Designing an antibody Fv against the toxin RelE

The site on the bacterial addiction module toxin RelE poses a mixed chemical problem. Aromatic and aliphatic side chains lie among charged and polar groups, so a binder must cover greasy surface without leaving buried polar atoms unpaired.

Target sequence: MRVIALSTLKACWENNQALMDAREPALAWYRHVQKANWSTPADVKRDFRNASILRDGRVVFNIAGNKYRLVVWINYAYRVVYIRFIGTHAQYDAIDAQTI

Starting design: VH: QVQLQETGGGLVQPGGSMKISCVTSGFTFSDYYMSWVRQSPGKGLEWVAEISNKAYGGTTYYAPSVKGRFTVSRDDSQNMVYLQMNNLRAEDTGIYYCAQSRGPFEGMNYWGQGTTVTVSS VL: DIVLTQTPLTLPVSPGQRATISCRASQSSLGPIMIIINWYQQKPGQPPKLLVHANKFLHSGVPARFSGSGSGTDFTLTIHPVEPEDFATYYCQQHFKNRRTFGGGTKLEIK

Here is the predicted structure of the unmutated complex.
């Protein structure tokens, strides 16, 4: 999958040292997704069983166990993943994953 | 070669109704989001409405300035997108473009030439 | 809603020089959001054309003299060197809460 963008992911810990433990798990997710070839939500669930499949191409991943949430939008037809949000569980509770 | 062509513009009285159309070719229409964007003469661009692709159920979205007055729709069998405009106001005057994108965060890749809607007494 | 403010409104430059166009996004009170900017060029009597998508990626067929950059709320489109065919109006655009908004435009003019 083409992932847009790594700089969005890095901003999570580069702007807040308290979130540095997100770095390695988030980069592992990024490297996996770059090599993945997802054509359906079922493919995503096969790779990430704890992922939440929402409507209209939205997916929520757990990063570093249950500590962080990563929200994406996936265009399966064009094999592209847009990173919409990454943050702590508390930060995630303040957003709407379906519309962000 | 991707082609989009808007039709149905013209002069309409305030409070009136008009339906404009966009016929498309050169791409798999059902895979694409379709948008309407308007522009007043000598002014900037204003996004008006969008309709999602077949995979996402043809969900519609509207700018606050037109919500409740305008309806976007599509006919995937004819490769067409429509904009029904009701209770038209002078501020709705402009060139109306249809445009296609791959999704909500994607750029609008191809645009039509536009059709002019004039709301004047 | 996210408001996009473009500066300057009019940018006089000579061919061969650098042009820099700014797009600033308003902050959301609902928490951190990832703003994705698309850039368009429009010449008189023509529809807009996509130049840059997702902040920095050139659209197919766009010359390398165009570049997009920025993150957070501050974004730029740079043209270097400016060519005679680049005199046009430039718009930034974002998507948030299922709605698109455009900046007010920047007219690039010959000095």
């Amino acid at each position: 999958m083409r992932v847009i963008a790594l700089s969005t992911l890095k901003a999570c810990w580069e702007n807040n040292q308290a979130l540095m433990d997100a770095r390695e798990p988030a980069l592992a997710w990024y490297r996996h997704v770059q090599k993945a070839n997802w054509s359906t939500p079922a493919d995503v669930k096969r790779d990430f069983r704890n992922a939440s499949i929402l409507r209209d191409g939205r997916v929520v991943f757990n990063i570093a166990g249950n500590k962080y949430r990563l929200v994406v939008w996936i265009n399966y037809a064009y094999r592209v993943v847009y990173i919409r949000f990454i943050g702590t569980h508390a930060q995630y509770d303040a957003i709407d994953a379906q519309t962000i | 070669q991707v082609q989009l062509q808007e039709t149905g513009g013209g002069l309409v009285q305030p409070g009136g109704s008009m339906k404009i159309s966009c016929v498309t070719s050169g791409f798999t229409f059902s895979d694409y989001y379709m948008s309407w964007v308007r522009q007043s003469p000598g002014k900037g661009l204003e996004w008006v409405a969008e309709i999602s692709n077949k995979a996402y159920g043809g969900t519609t979205y509207y700018a606050p300035s037109v919500k409740g007055r305008f309806t976007v729709s599509r006919d995937d069998s004819q490769n067409m997108v429509y904009l029904q405009m009701n209770n038209l106001r002078a501020e709705d005057t402009g060139i109306y473009y249809c445009a296609q994108s791959r999704g909500p965060f994607e750029g609008m890749n191809y645009w039509g030439q536009g059709t002019t809607v004039t709301v004047s007494s | 809603d996210i408001v996009l403010t473009q500066t300057p409104l009019t940018l006089p430059v000579s061919p061969g020089q650098r042009a820099t166009i700014s797009c600033r996004a308003s902050q959301s009170s609902l928490g951190p959001i990832m703003i994705i900017i698309n850039w368009y060029q429009q010449k008189p009597g023509q529809p807009p054309k996509l130049l840059v998508h997702a902040n920095k990626f050139l659209h197919s067929g766009v010359p390398a003299r165009f570049s997009g950059s920025g993150s957070g709320t501050d974004f730029t489109l740079t043209i270097h060197p400016v060519e005679p065919e680049d005199f046009a109006t430039y718009y930034c655009q974002q998507h948030f809460k299922n709605r698109r908004t455009f900046g007010g435009g920047t007219k690039l003019e010959i000095k």

All structures and changes in binding described here are a model's predictions, not measurements. H: and L: mark the antibody's heavy and light chains, and residues without a prefix belong to RelE. Numbering runs sequentially along each chain. Each candidate is built from, and compared with, the best design so far.

1. Q: What does L:A54M, in CDR-L2, do? A: It is predicted to impair binding, and the starting design stays. L:Ala54 rests against Ile4 on a target strand, whereas the methionine version cannot be placed reliably. The longer side chain may lack room.

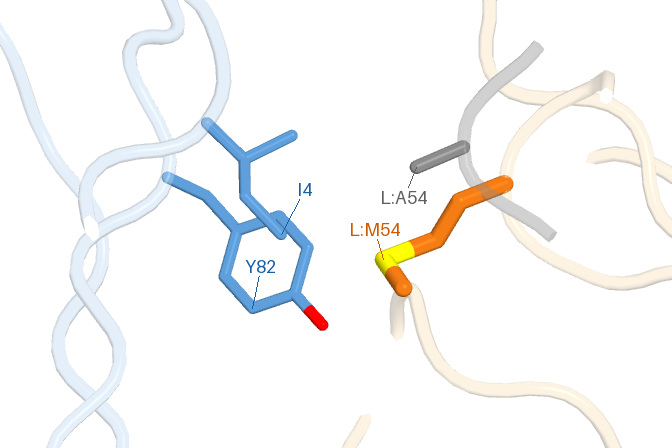
L:A54M near Ile4 and Tyr82, with the old side chain gray, the new one orange and target residues blue. Each close-up shows one of several predicted models, with close polar atoms joined by dashes; only those that persist from model to model count as bonds in the text.

2. Q: How do H:R102G in CDR-H3 and L:K97N in CDR-L3 fare together? A: The modelled interaction gets stronger, and both edits are carried forward. The backbone hydrogen bonds survive, from H:Gly102 to Asn75 and from L:Asn97 to Thr99. The arginine's contact with Tyr78 goes, as does H:Tyr32's hydrogen bond to that residue. In exchange, H:Glu106 meets Tyr78 and bonds to Asn75, while H:Tyr61 bonds to Asp56. Glycine may make room for the glutamate, although neither edit can be credited alone.

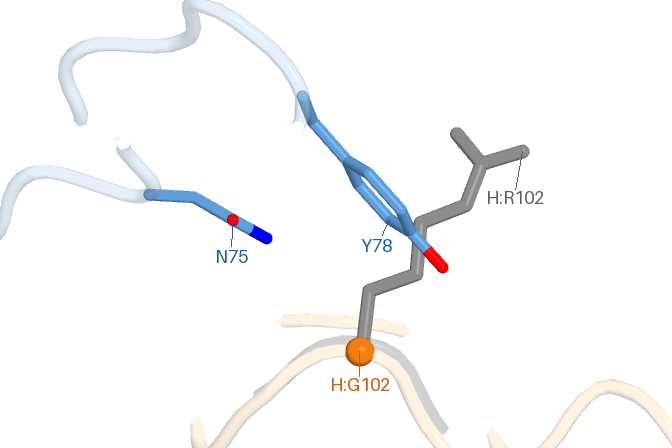
H:R102G with Asn75 and Tyr78.

3. Q: What follows from H:G103V in CDR-H3 with L:F57H in CDR-L2? A: A large predicted loss follows, and the pair is dropped. H:Gly103 only grazes Trp73 and L:Phe57 lies against Arg2, but the candidate has no dependable bound arrangement. Valine could strain the loop, or histidine could suit Arg2 poorly; the effects cannot be separated.

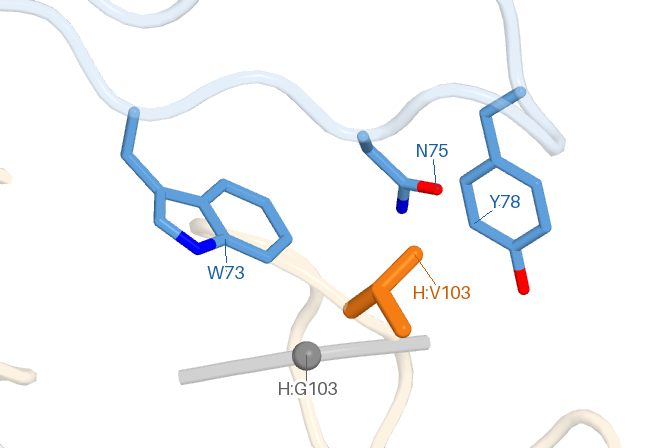
H:G103V laid onto the earlier design's pose, with Trp73, Asn75 and Tyr78.

4. Q: What happens with H:G102D and H:F105L, both in CDR-H3? A: The candidate is far less likely to bind, by the model, and is set aside. H:Gly102 bonds to Asn75 through its backbone, and H:Phe105 nestles among Arg58, Trp73, Tyr82 and Arg84. After the edits, the complex is too uncertain to interpret. Leucine lacks a flat face for those rings and arginines, and aspartate adds charge near H:Glu106, so either could be responsible.

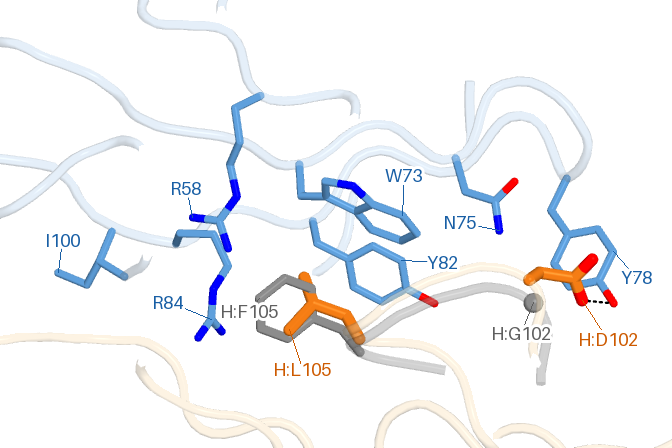
H:F105L and H:G102D with Arg58, Trp73, Asn75, Tyr78, Tyr82 and Arg84.

5. Q: How does L:N98F, in CDR-L3, affect the design? A: It is predicted to diminish binding and is not kept. The asparagine brushes Gln98 and Thr99 in a target loop. Phenylalanine leans on Thr99, and L:Met34 picks up Ile4. These added contacts do not explain the loss, though a greasy ring may be ill suited to polar neighbours.

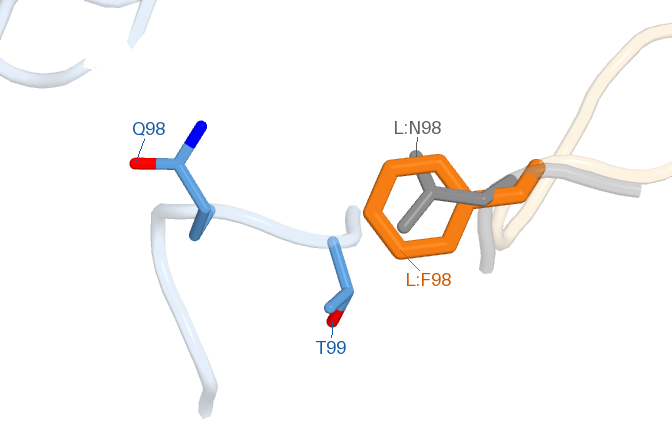
L:N98F with Gln98 and Thr99.

6. Q: What comes of H:Y56W in CDR-H2 plus H:E106Y in CDR-H3? A: The modelled interaction gets much weaker, so both are discarded. H:Tyr56 covers Asp56 and Gly57 and bonds to the Ile74 backbone. H:Glu106 bonds to Asn75 and Tyr82 while lying against Tyr78 and Tyr82. The model finds no trustworthy fit for the replacements. Both are bulkier and change the hydrogen-bonding groups, and either might disrupt these contacts.

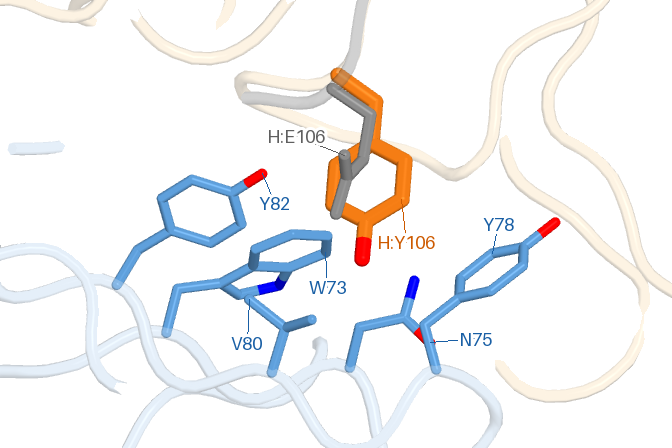
H:E106Y with Trp73, Asn75, Tyr78 and Tyr82.

7. Q: What is the effect of L:F57E in CDR-L2? A: Predicted binding is about unchanged, and the best design so far stands. Glutamate keeps the ring's contact with Arg2 and adds a salt bridge to it. The attraction may be offset by the cost of immobilizing a flexible side chain and removing its water.

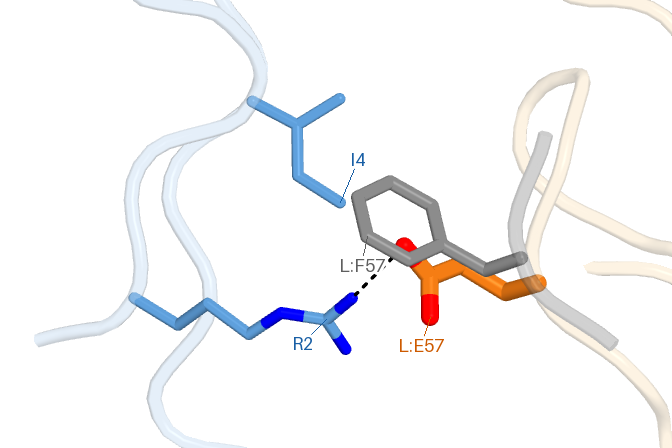
L:F57E with Arg2 and Ile4.

8. Q: What is the effect of L:F57D at the same position? A: It is predicted to boost binding and is carried forward. A salt bridge to Arg2 replaces the ring contact, and L:Met34 gains Ile4. Since glutamate also forms the bridge, charge alone is not the explanation. The shorter aspartate may pair with less loss of freedom, or let the light chain sit closer.

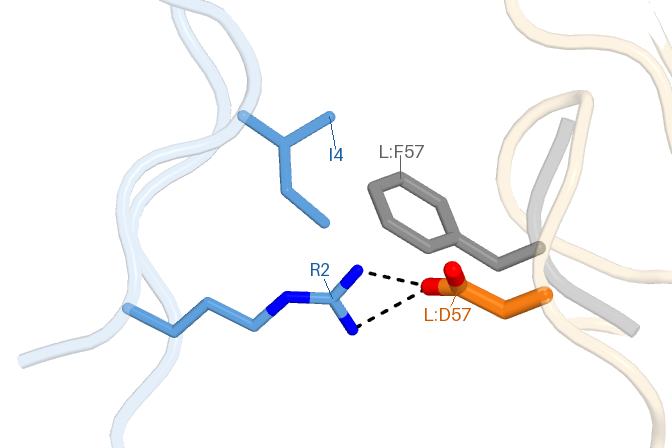
L:F57D with Arg2 and Ile4.

9. Q: How does the design respond to H:N53S in CDR-H2 with L:G31F in CDR-L1? A: The result is a predicted gain, and both edits are kept. Neither H:Asn53 nor H:Ser53 touches the target consistently. Nor does L:Gly31, but L:Phe31 settles against Gln91, Ala94 and Ile95, at a helix and its adjoining loop. H:Tyr56 adds a bond to the Tyr76 backbone, while H:Phe105 loses Arg58. Covering this partly nonpolar patch is a plausible cause, but the ring is never tested alone.

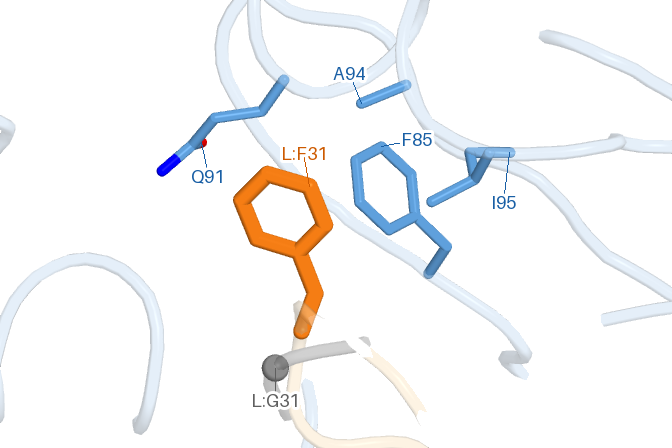
L:G31F with Phe85, Gln91, Ala94 and Ile95.

10. Q: What does H:Y56I do in CDR-H2? A: Binding becomes less likely, by the model, so tyrosine stays. Its ring spans Asp56, Gly57 and Trp73, and it bonds to the backbones of Ile74 and Tyr76. Isoleucine retains only Asp56, probably because it is shorter and has no hydroxyl. L:Met34 also trades its Ile4 contact for one with Arg84.

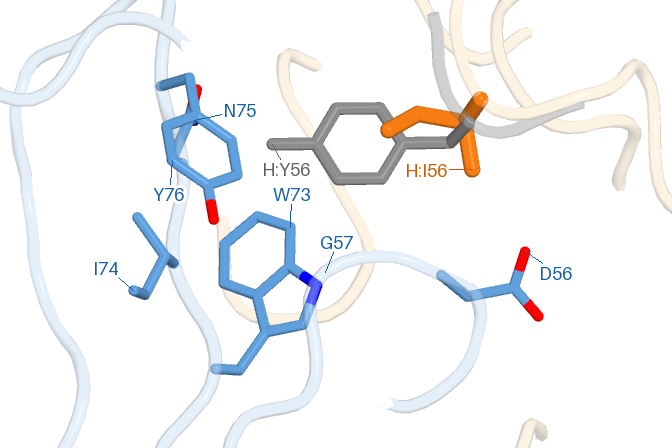
H:Y56I with Asp56, Gly57, Trp73, Ile74 and Tyr76.

11. Q: How does H:G102F, in CDR-H3, fare? A: It is predicted to impair binding severely, and glycine is retained. The backbone bond to Asn75 persists, the ring meets Tyr78, and H:Tyr32 bonds to Tyr78 again. However, H:Glu106 loses Asn75 and Tyr78, and L:Ile33 loses Ile100. The pattern around Tyr78 resembles that with the original arginine, suggesting that bulk here displaces the glutamate.

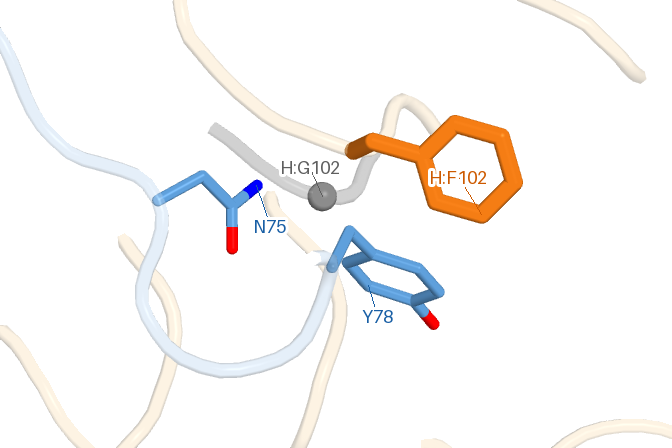
H:G102F with Asn75 and Tyr78.

12. Q: What results from H:F105G in CDR-H3 and L:M34I in CDR-L1? A: The model predicts a steep loss, and neither edit is kept. H:Phe105 sits against Trp73, Tyr82 and Arg84, while L:Met34 reaches Ile4, Ala5 and Thr8 and bonds to Arg84 through its backbone. The edited Fv has no convincing placement. Glycine would leave a gap and branched isoleucine may fit poorly, but their shares are unknown.

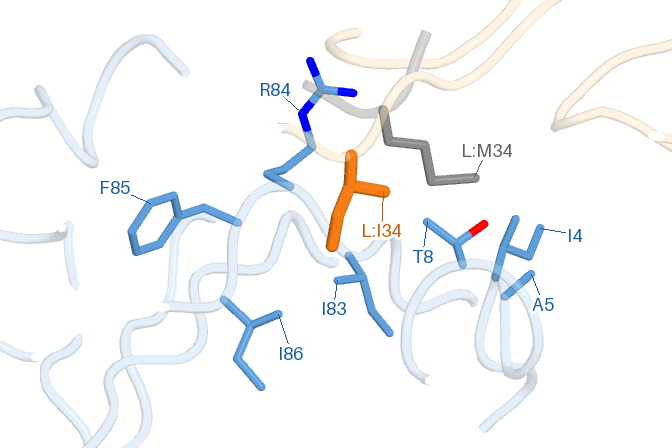
L:M34I with Ile4, Ala5, Thr8 and Arg84.

13. Q: What does H:T59M, in CDR-H2, bring? A: Modelled binding holds roughly level, so threonine remains. Methionine gives up the hydrogen bond to Asp56 but still touches that loop residue and extends to Arg55. H:Tyr33 now bonds to Asp56, and H:Tyr61 gains contact with it, which may compensate.

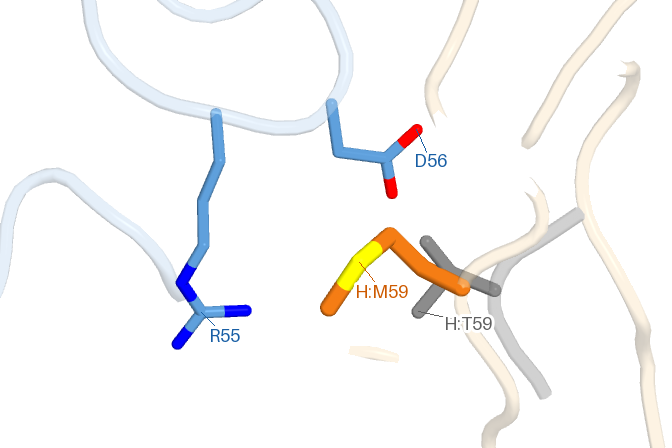
H:T59M with Arg55 and Asp56.

14. Q: What happens with H:Y33A in CDR-H1 and H:Y56F in CDR-H2? A: The pair is predicted to diminish binding sharply and is dropped. H:Phe56 still covers Asp56, Gly57 and Trp73 but, lacking a hydroxyl, loses the bonds to Ile74 and Tyr76. H:Ala33 gives up a faint touch on Trp73, which H:Glu106 now contacts. H:Y56I loses the same bonds at a smaller predicted cost, so removing H:Tyr33 may matter too, perhaps by leaving nearby loops unsupported.

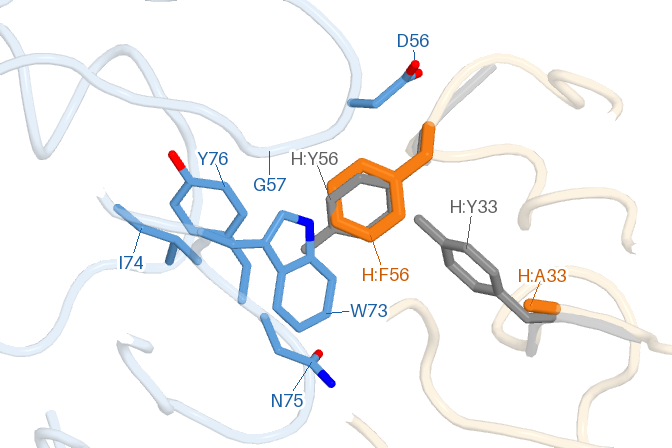
H:Y56F and H:Y33A with Asp56, Gly57, Trp73, Ile74 and Tyr76.

15. Q: How do H:F105Y in CDR-H3 and L:F96L in CDR-L3 turn out? A: The modelled interaction gets weaker, and the best design so far is unchanged. H:Tyr105 keeps the ring contacts and adds hydrogen bonds to Arg58, Arg84 and the Ile100 backbone. L:Leu96 only skims Arg84, Thr99 and Ile100, whereas L:Phe96 presses on Ile100. The lost packing may outweigh the new bonds, or burying the hydroxyl may itself be costly.

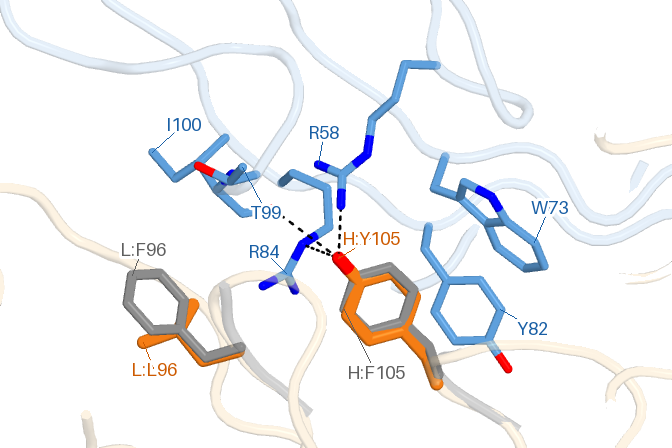
H:F105Y and L:F96L with Arg58, Trp73, Tyr82, Arg84, Thr99 and Ile100.

The best design overall is candidate 9, which carries H:N53S, H:R102G, L:G31F, L:F57D and L:K97N. It is predicted to bind far better than the start, and the model is confident of its interface.

Final design: VH: QVQLQETGGGLVQPGGSMKISCVTSGFTFSDYYMSWVRQSPGKGLEWVAEISSKAYGGTTYYAPSVKGRFTVSRDDSQNMVYLQMNNLRAEDTGIYYCAQSGGPFEGMNYWGQGTTVTVSS VL: DIVLTQTPLTLPVSPGQRATISCRASQSSLFPIMIIINWYQQKPGQPPKLLVHANKDLHSGVPARFSGSGSGTDFTLTIHPVEPEDFATYYCQQHFNNRRTFGGGTKLEIK

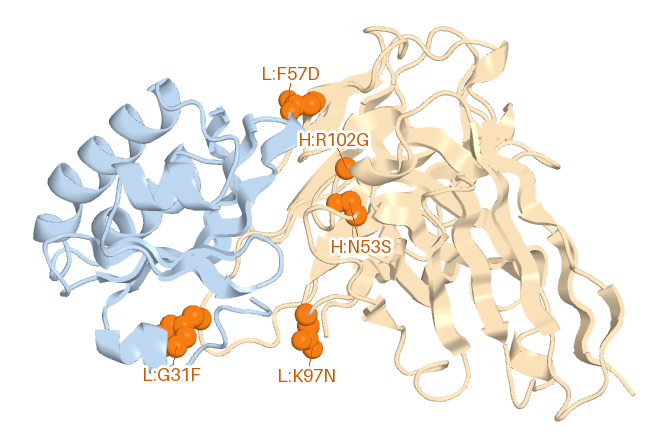
The whole final complex, with RelE pale blue, the Fv pale orange and side chains that differ from the start as orange spheres.

What does this target want from a binder? On the heavy chain, the predictions favor H:Tyr56, which offers both a ring and bonds to the target backbone, and H:Phe105 against Trp73, Tyr82 and Arg84. They favor glycine at H:102, apparently leaving H:Glu106 free to engage Asn75, Tyr78 and Tyr82. H:Thr59 and H:Tyr61 supply hydroxyls to Asp56, though the threonine is replaceable.

On the light chain, they favor short, acidic L:Asp57 opposite Arg2 and small L:Ala54 near Ile4. Nonpolar side chains complete the modelled interface: L:Phe31 over Ala94 and Ile95, L:Met34 along Ile4, Ala5 and Thr8, and L:Phe96 on Ile100. Support for these, as for H:Phe105 and H:Glu106, comes from contacts and paired edits.

The predictions argue against bulk at H:102 or L:54, a ring at L:98, and isoleucine at H:56. An added contact appears to help only when it spares the surrounding ones and repays its own cost.